Q: The target is an RNA-binding protein from Ectothiorhodospira marina, with this sequence: MTVQDTLTRYASGDSYLRVEVRALKLRGLFILVGTLLATMPTPQQIKHLRALAHDKKPVVSLGRHGLTDAVLEELDIALNHHELIKVKVGVGDRELRDQVVTQMCERSGAALVQRIGNIAILFRRNPEKPVVKLP

The starting design is a 66-residue minibinder: PSRSEEEQMPRDLKEIGSLMMIGNVYKVLSYDAAEGGDPEVARKRRQMAEKYLRKALQAVKNYLDN

Predicted structure:
């Protein structure tokens, strides 16, 4: 094996491994995007969900301690039962409430349907026992 | 995709997913503010959505390059 052959193998071997690793990483990204798209309602579905939620009462309220593990468990139970819920977010100023709402959706896996004052309307499909019909 | 691949999601992918989710929430908040007649709040929330989208794209680049 010559010096030239060694340099060629080094460059080729590294690029071949990078191609395989990049393909695996792209598969992971594709699965992630597919999961996010499956959990996010379309604009037509959001309009439908907003109409369904209009007369609902809040079933979860955030207190002064914000988004605790206990609140997240309560959210998970409520979302599994109802799929579509109102949450009262009576914390802080507008920007803090925005941050809490984003954390709530991120950590619960629920989509934000609407935000009205101190109320956030959340949706999370329960494929084991679907309750809400979507167009 | 198999459920074992989803259960073994790396922390880098979780970060990308979190950034994208946060951006989407700000986008919905921006639309609600615009419909409620508060264009300044809508603009600020849109700027936050754009910020998190840029963070997500940088995280994708870092993930693919490393």
């Amino acid at each position: 094996m010559t010096v030239q052959d060694t340099l060629t193998r080094y460059a080729s071997g590294d690029s071949y491994l990078r191609v395989e690793v990049r393909a695996l990483k792209l598969r992971g990204l594709f699965i992630l995007v597919g999961t996010l798209l499956a959990t996010m309602p379309t604009p037509q579905q959001i309009k439908h969900l907003r109409a369904l939620a209009h007369d609902k009462k809040p079933v979860v309220s955030l207190g002064r301690h914000g988004l605790t593990d206990a609140v997240l468990e309560e959210l998970d139970i409520a979302l599994n039962h109802h799929e579509l819920i109102k949450v009262k977010v009576g914390v802080g100023d507008r920007e803090l409430r925005d941050q809490v709402v984003t954390q709530m959706c991120e950590r619960s896996g629920a989509a934000l349907v609407q935000r009205i004052g101190n109320i956030a309307i959340l949706f999370r499909r329960n494929p084991e026992k679907p309750v809400v019909k979507l167009p | 995709p198999s459920r074992s691949e989803e259960e073994q999601m790396p922390r880098d992918l979780k970060e990308i997913g979190s950034l994208m989710m946060i951006g989407n929430v700000y986008k919905v908040l921006s639309y609600d503010a615009a419909e409620g007649g508060d264009p300044e709040v809508a603009r600020k929330r849109r700027q936050m959505a754009e910020k998190y989208l840029r963070k997500a794209l940088q995280a994708v680049k870092n993930y693919l390059d490393n």

Where does it sit?

A: Its two helices lie across a nonpolar stretch of the target, including Leu29, Leu32, Leu36 and Met40, and a neighboring patch around Thr102, Cys105 and Leu112. The target's Arg50, Asp98, Glu106 and Arg115 form a charged border. All structures and outcomes here are computed rather than measured, with each edit's effect inferred from the predicted interface.

Q: What do V25N and L29K do in the first trial?

A: They are computed to be strongly unfavorable. The binder's Val25 and Leu29 both rest against target Leu112, and the variant has no reliable placement. Burying an amide and a charge there is probably costly, though their effects can't be separated.

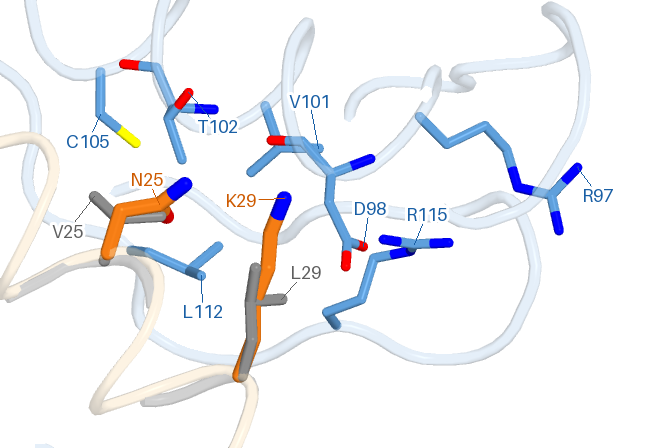
V25N and L29K are overlaid on the earlier pose, with old side chains gray, new ones orange, and target residues, including Asp98, Thr102 and Leu112, blue. The close-ups each come from a single predicted structure, whose polar contacts are dashed; only those that persist from model to model count as bonds in the text.

Q: What about E5R, D32N and E35R?

A: Computed binding goes down sharply. Binder Asp32 has a salt bridge to target Arg50, which Asn32 trades for a hydrogen bond to target Gln114 as the binder shifts. Neither new arginine finds a steady partner. Removing negative charge near Arg50 may contribute.

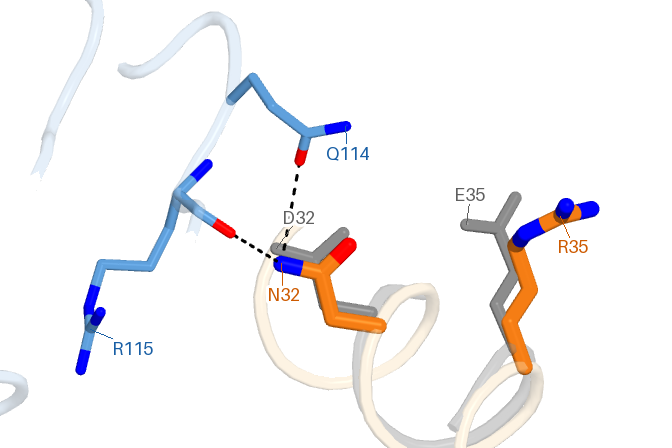
D32N and E35R are shown with target Gln114 and Arg115, the old binder overlaid on the new pose.

Q: And L13D, D32S and R45V?

A: These are expected to hurt greatly. Binder Leu13 lies against target Gly28, Leu29 and Leu32, an unlikely home for a carboxylate. The other edits remove salt bridges to target Arg50 and Asp98. No dependable pose emerges, and any of the three could be responsible.

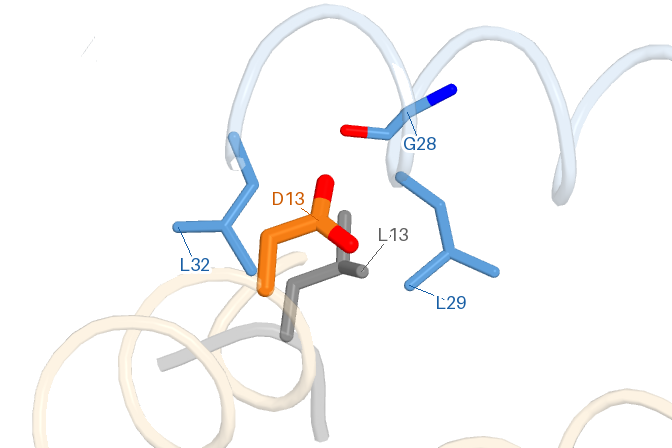
L13D is overlaid on the earlier pose beside target Gly28, Leu29 and Leu32.

Q: How does V25L fare alone?

A: It is expected to reduce affinity severely. Binder Val25 fits among target Val101, Thr102, Cys105 and Leu112, whereas with leucine the binder's position becomes uncertain. Both side chains are nonpolar, which suggests that space is the limit.

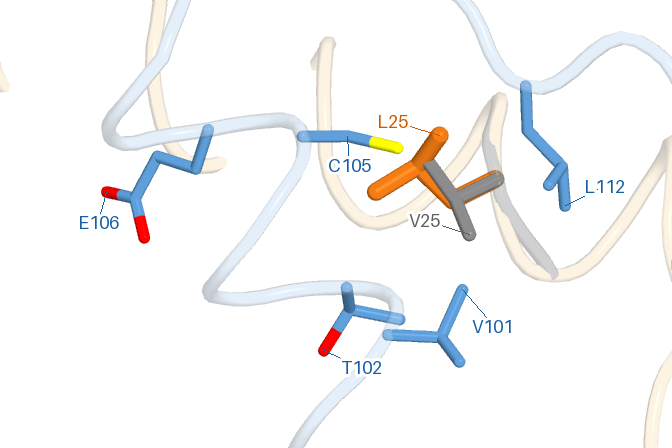
V25L is overlaid on the earlier pose among target Val101, Thr102, Cys105 and Leu112.

Q: What comes of E6L, M20F and Y26W?

A: Computed binding goes up, and this becomes the parent sequence, the base for further edits. Binder Phe20 keeps methionine's contact with target Leu36, and Trp26 keeps tyrosine's with target Asp98 and Thr102. Binder Leu6 grazes target Leu32 and Thr35, where glutamate has no partner. More nonpolar coverage may help, but no single edit can be credited.

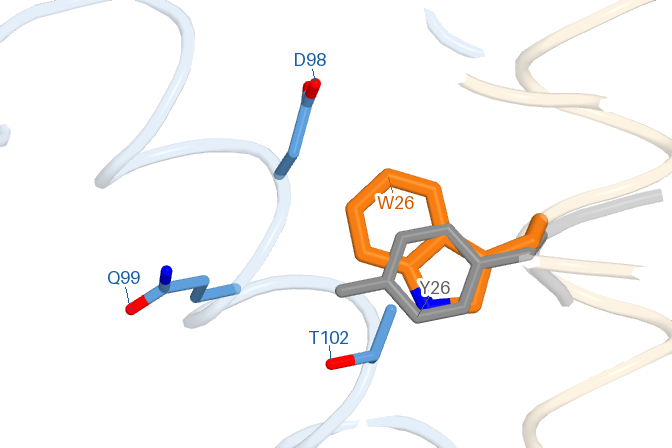
Y26W is shown with target Asp98, Gln99 and Thr102.

Q: What does M9W do?

A: It is computed to be unfavorable. Tryptophan keeps binder Met9's contacts with target Ile31 and Leu32 and adds Thr35, so local packing doesn't explain the result. Farther away, binder Asp38 loses a salt bridge to target Arg94.

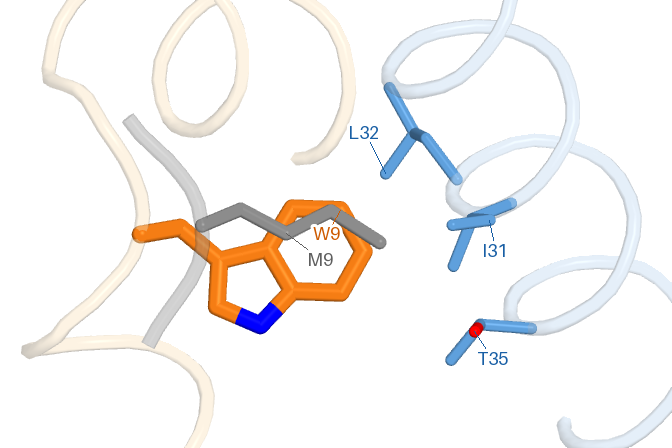
M9W is shown beside target Ile31, Leu32 and Thr35.

Q: And L13I?

A: This is expected to hurt. In the parent sequence, Leu13 meets target Gly28 and Leu29, and isoleucine reaches Leu32 as well. Branching next to the backbone may suit this helical position less well, and the salt bridge to target Arg94 again disappears.

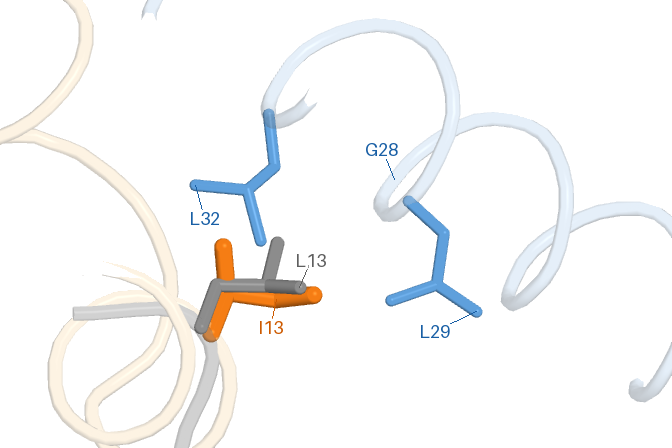
L13I is shown with target Gly28, Leu29 and Leu32.

Q: What happens with E35Q?

A: Computed binding is about level, so the parent sequence stays. Binder Glu35 forms a salt bridge with target Arg50, while glutamine only brushes it. That bridge seems dispensable, perhaps because binder Asp32 is also available to pair with the arginine.

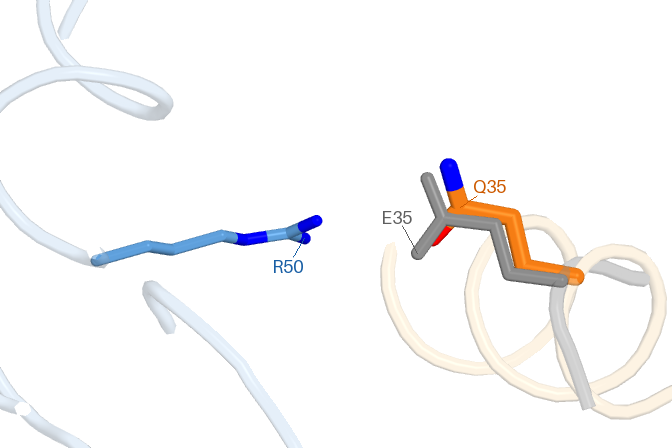
E35Q is shown beside target Arg50.

Q: How about R3L with W26E?

A: The pair is expected to reduce affinity. Binder Leu3 still touches target Asp76 but cannot form arginine's salt bridge to it. Binder Glu26 gives up tryptophan's packing against target Asp98 and Thr102, and may be repelled by the aspartate. Either loss could matter.

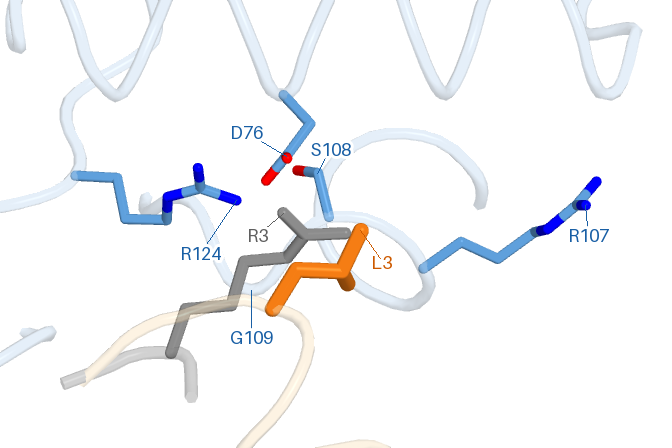
R3L is shown with target Asp76, Ser108 and Arg124.

Q: What does L64I do?

A: It is computed to be roughly neutral and is not kept. Binder Leu64 contacts target Leu26 and Leu29, and its backbone hydrogen-bonds to target Arg22. Isoleucine retains only the Leu29 contact, suggesting that the others add little.

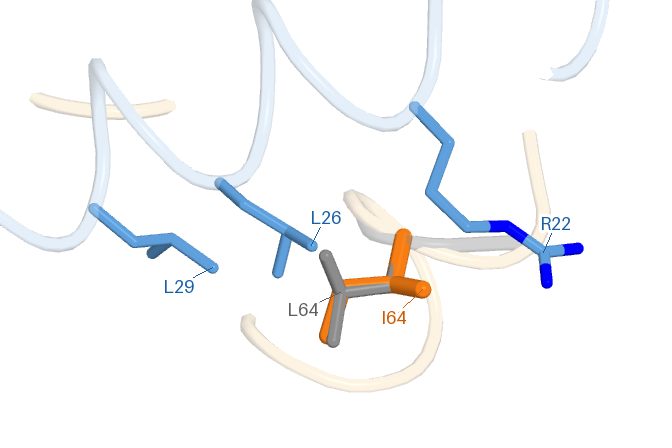
L64I is shown near target Arg22, Leu26 and Leu29.

Q: And the trial of L6T, E35I and D65T?

A: Expected affinity hardly changes, and the parent sequence stands. The binder loses Glu35's salt bridge to target Arg50, along with the glancing contacts of its Leu6 and Asp65. None of the replacements engages the target steadily, so these positions look peripheral.

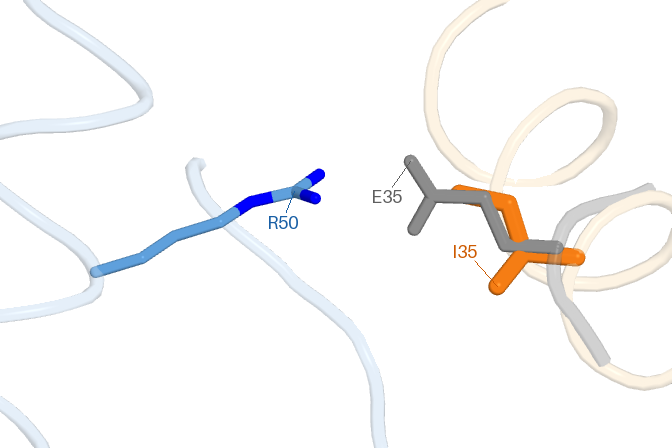
E35I is shown beside target Arg50.

Q: What about L13F, G17D and Y63F?

A: Computed binding goes down steeply. The binder shifts, and Phe13 meets target Leu32 in place of Gly28 and Leu29. Binder Asp17 brings a charge near target Leu36, while Phe63 leaves tyrosine's partner, target Lys25, for Leu29. Both bulk and charge may disturb this nonpolar face.

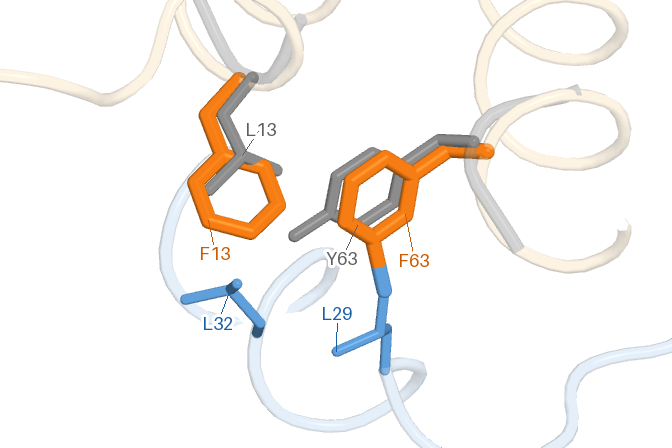
L13F and Y63F are shown with target Leu29 and Leu32, the old binder overlaid on the new pose.

Q: How do L6T and L29V fare?

A: They are computed to be highly unfavorable. The binder's Leu29 spans target Asp98, Leu112 and Arg115, but the shorter valine reaches only Arg115. Binder Thr6 gives up only faint contacts, and L6T also appears in a neutral trial, so L29V is the likelier cause.

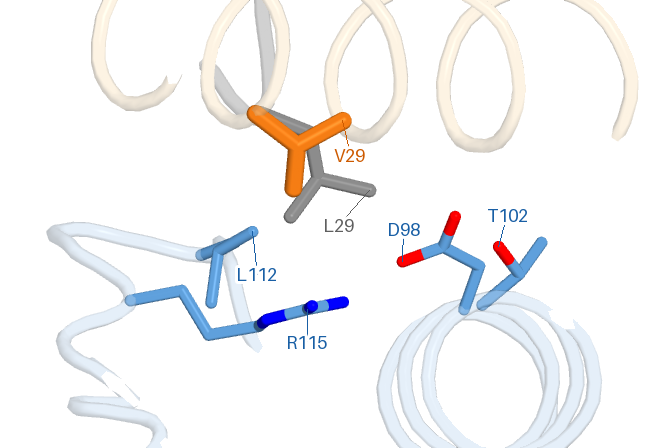
L29V is shown with target Asp98, Leu112 and Arg115.

Q: What follows from L6M, L13I and I22G?

A: They are expected to hurt. Binder Met6 only skims target Thr35, and Ile13, already unfavorable alone, again adds target Leu32. Glycine removes binder Ile22's packing against target Glu106 and may also loosen the helix.

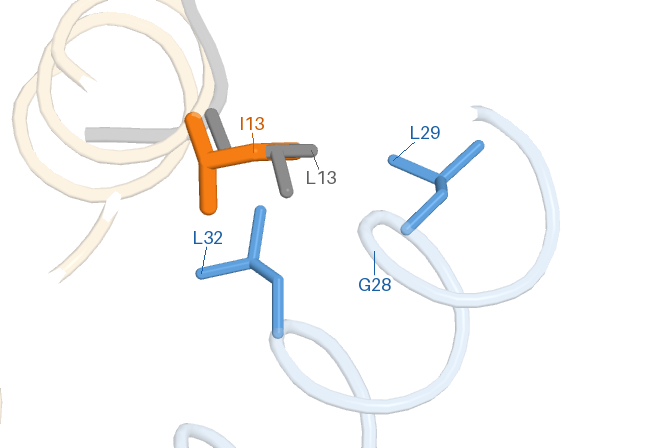
L13I is shown against target Gly28, Leu29 and Leu32.

Q: What about S2A and V25S?

A: Together they are expected to enhance affinity, and both enter the parent sequence. Binder Val25 touches target Thr102, Cys105 and Leu112, while serine stays against Leu112 and hydrogen-bonds to its backbone. A small hydroxyl with a partner plausibly suits this tight spot. Binder position 2 makes only light contacts before and after, so serine is the likelier contributor, though it is not tested alone.

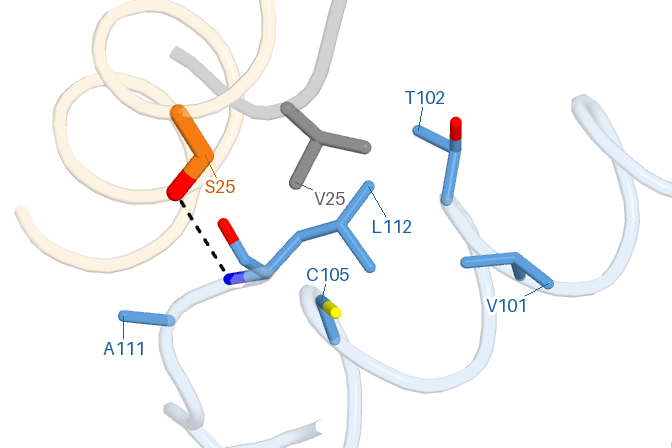
V25S is shown among target Thr102, Cys105, Ala111 and Leu112.

Q: And A2G, D32G and R45Q?

A: Computed binding goes down. Binder Gly32 loses aspartate's salt bridge to target Arg50, and Gln45 loses arginine's hydrogen bond to the backbone of target Arg115. Binder position 2 remains marginal, so the lost polar links, or glycine within a helix, seem more likely causes.

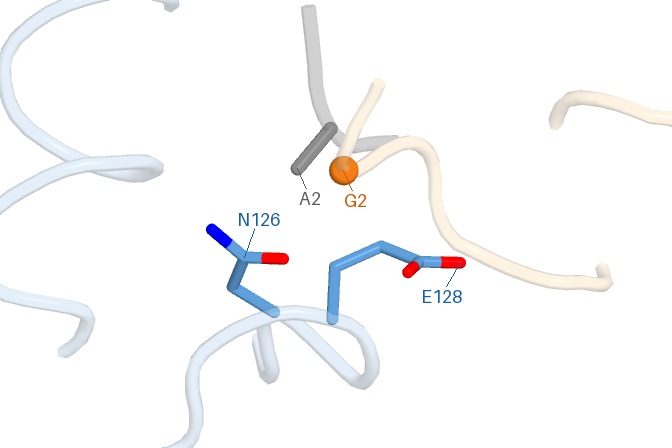
A2G is shown near target Asn126 and Glu128.

Q: What does M9I do?

A: It is computed to be favorable and joins the parent sequence. Binder Met9 lies against target Ile31, Leu32 and Thr35, whereas isoleucine rests on target Lys25. Given the tryptophan result, compact shape may count for more than reach, although the contacts alone don't establish why.

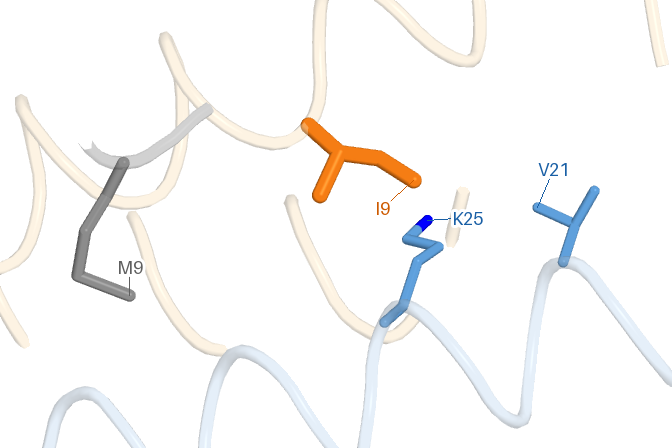
M9I is shown with target Val21 and Lys25, the old binder overlaid on the new pose.

Q: How about L13F, G17I and N66D?

A: These are expected to reduce affinity greatly. Binder Phe13 loses leucine's contact with target Leu29, and Ile17 presses on target Leu32, Thr35 and Leu36, where glycine takes almost no room. Binder Asp66 gains a backbone hydrogen bond to target Lys25, but the binder's Ile9 and Leu64 lose packing. The added bulk may prop the helices away from the target.

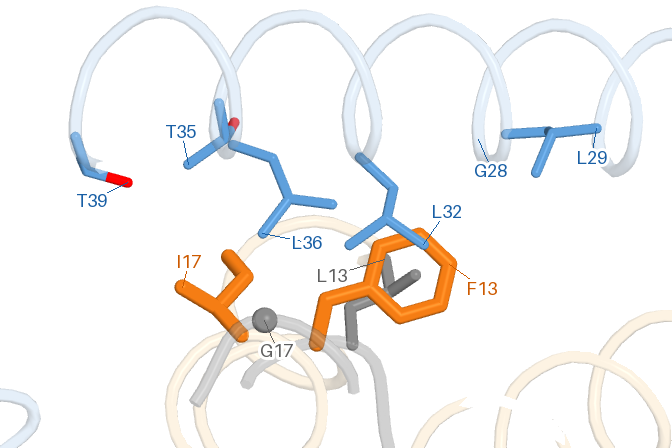
L13F and G17I are shown with target Gly28, Leu29, Leu32, Thr35 and Leu36.

Q: And S25P?

A: It is computed to be unfavorable. Proline touches target Thr102, Cys105 and Leu112 but lacks serine's hydrogen bond to the Leu112 backbone. It may also strain the binder's helix.

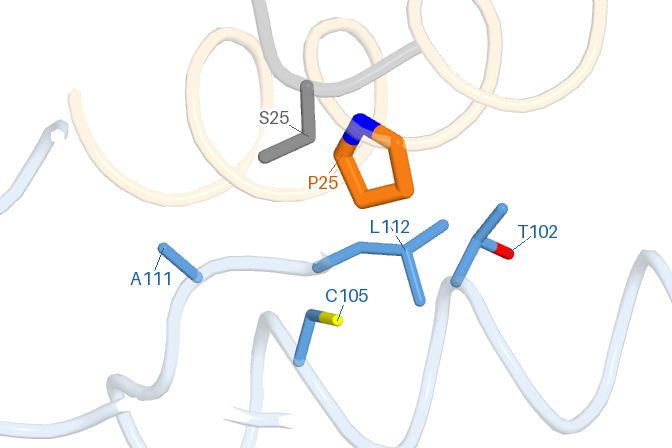
S25P is shown among target Thr102, Cys105 and Leu112.

Q: Which design comes out best overall?

A: The one carrying S2A, E6L, M9I, M20F, V25S and Y26W. Its interface is confidently predicted, and its computed binding is far above that of the start. Its sequence is: PARSELEQIPRDLKEIGSLFMIGNSWKVLSYDAAEGGDPEVARKRRQMAEKYLRKALQAVKNYLDN

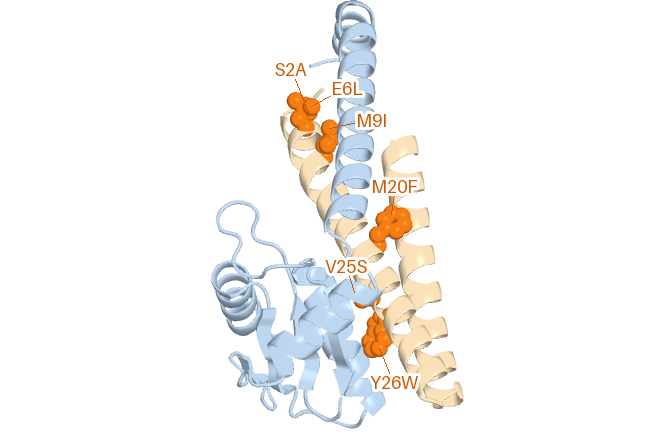
The final complex is shown with the target pale blue, the binder pale orange, and side chains that differ from the start as orange spheres.

Q: What does this target want from a binder?

A: The predictions favor a first helix with closely fitted, mostly nonpolar side chains. On the binder, that means leucine at 13 against target Gly28 and Leu29, a compact isoleucine at 9, and leucine at 29 to reach target Leu112. Position 25 should be small, with serine able to bond to the target's backbone. Aromatics at 20 and 26, glycine at 17, aspartate at 32 facing target Arg50, and arginine at 45 also appear favored, though that evidence comes from combined edits. Binder positions 35, 64 and 65 look more tolerant.

The predictions argue against leucine or proline at 25, tryptophan at 9 and isoleucine at 13. They also disfavor combinations that put bulk or charge at 13 and 17, shorten or charge 29, or remove the acid at 32.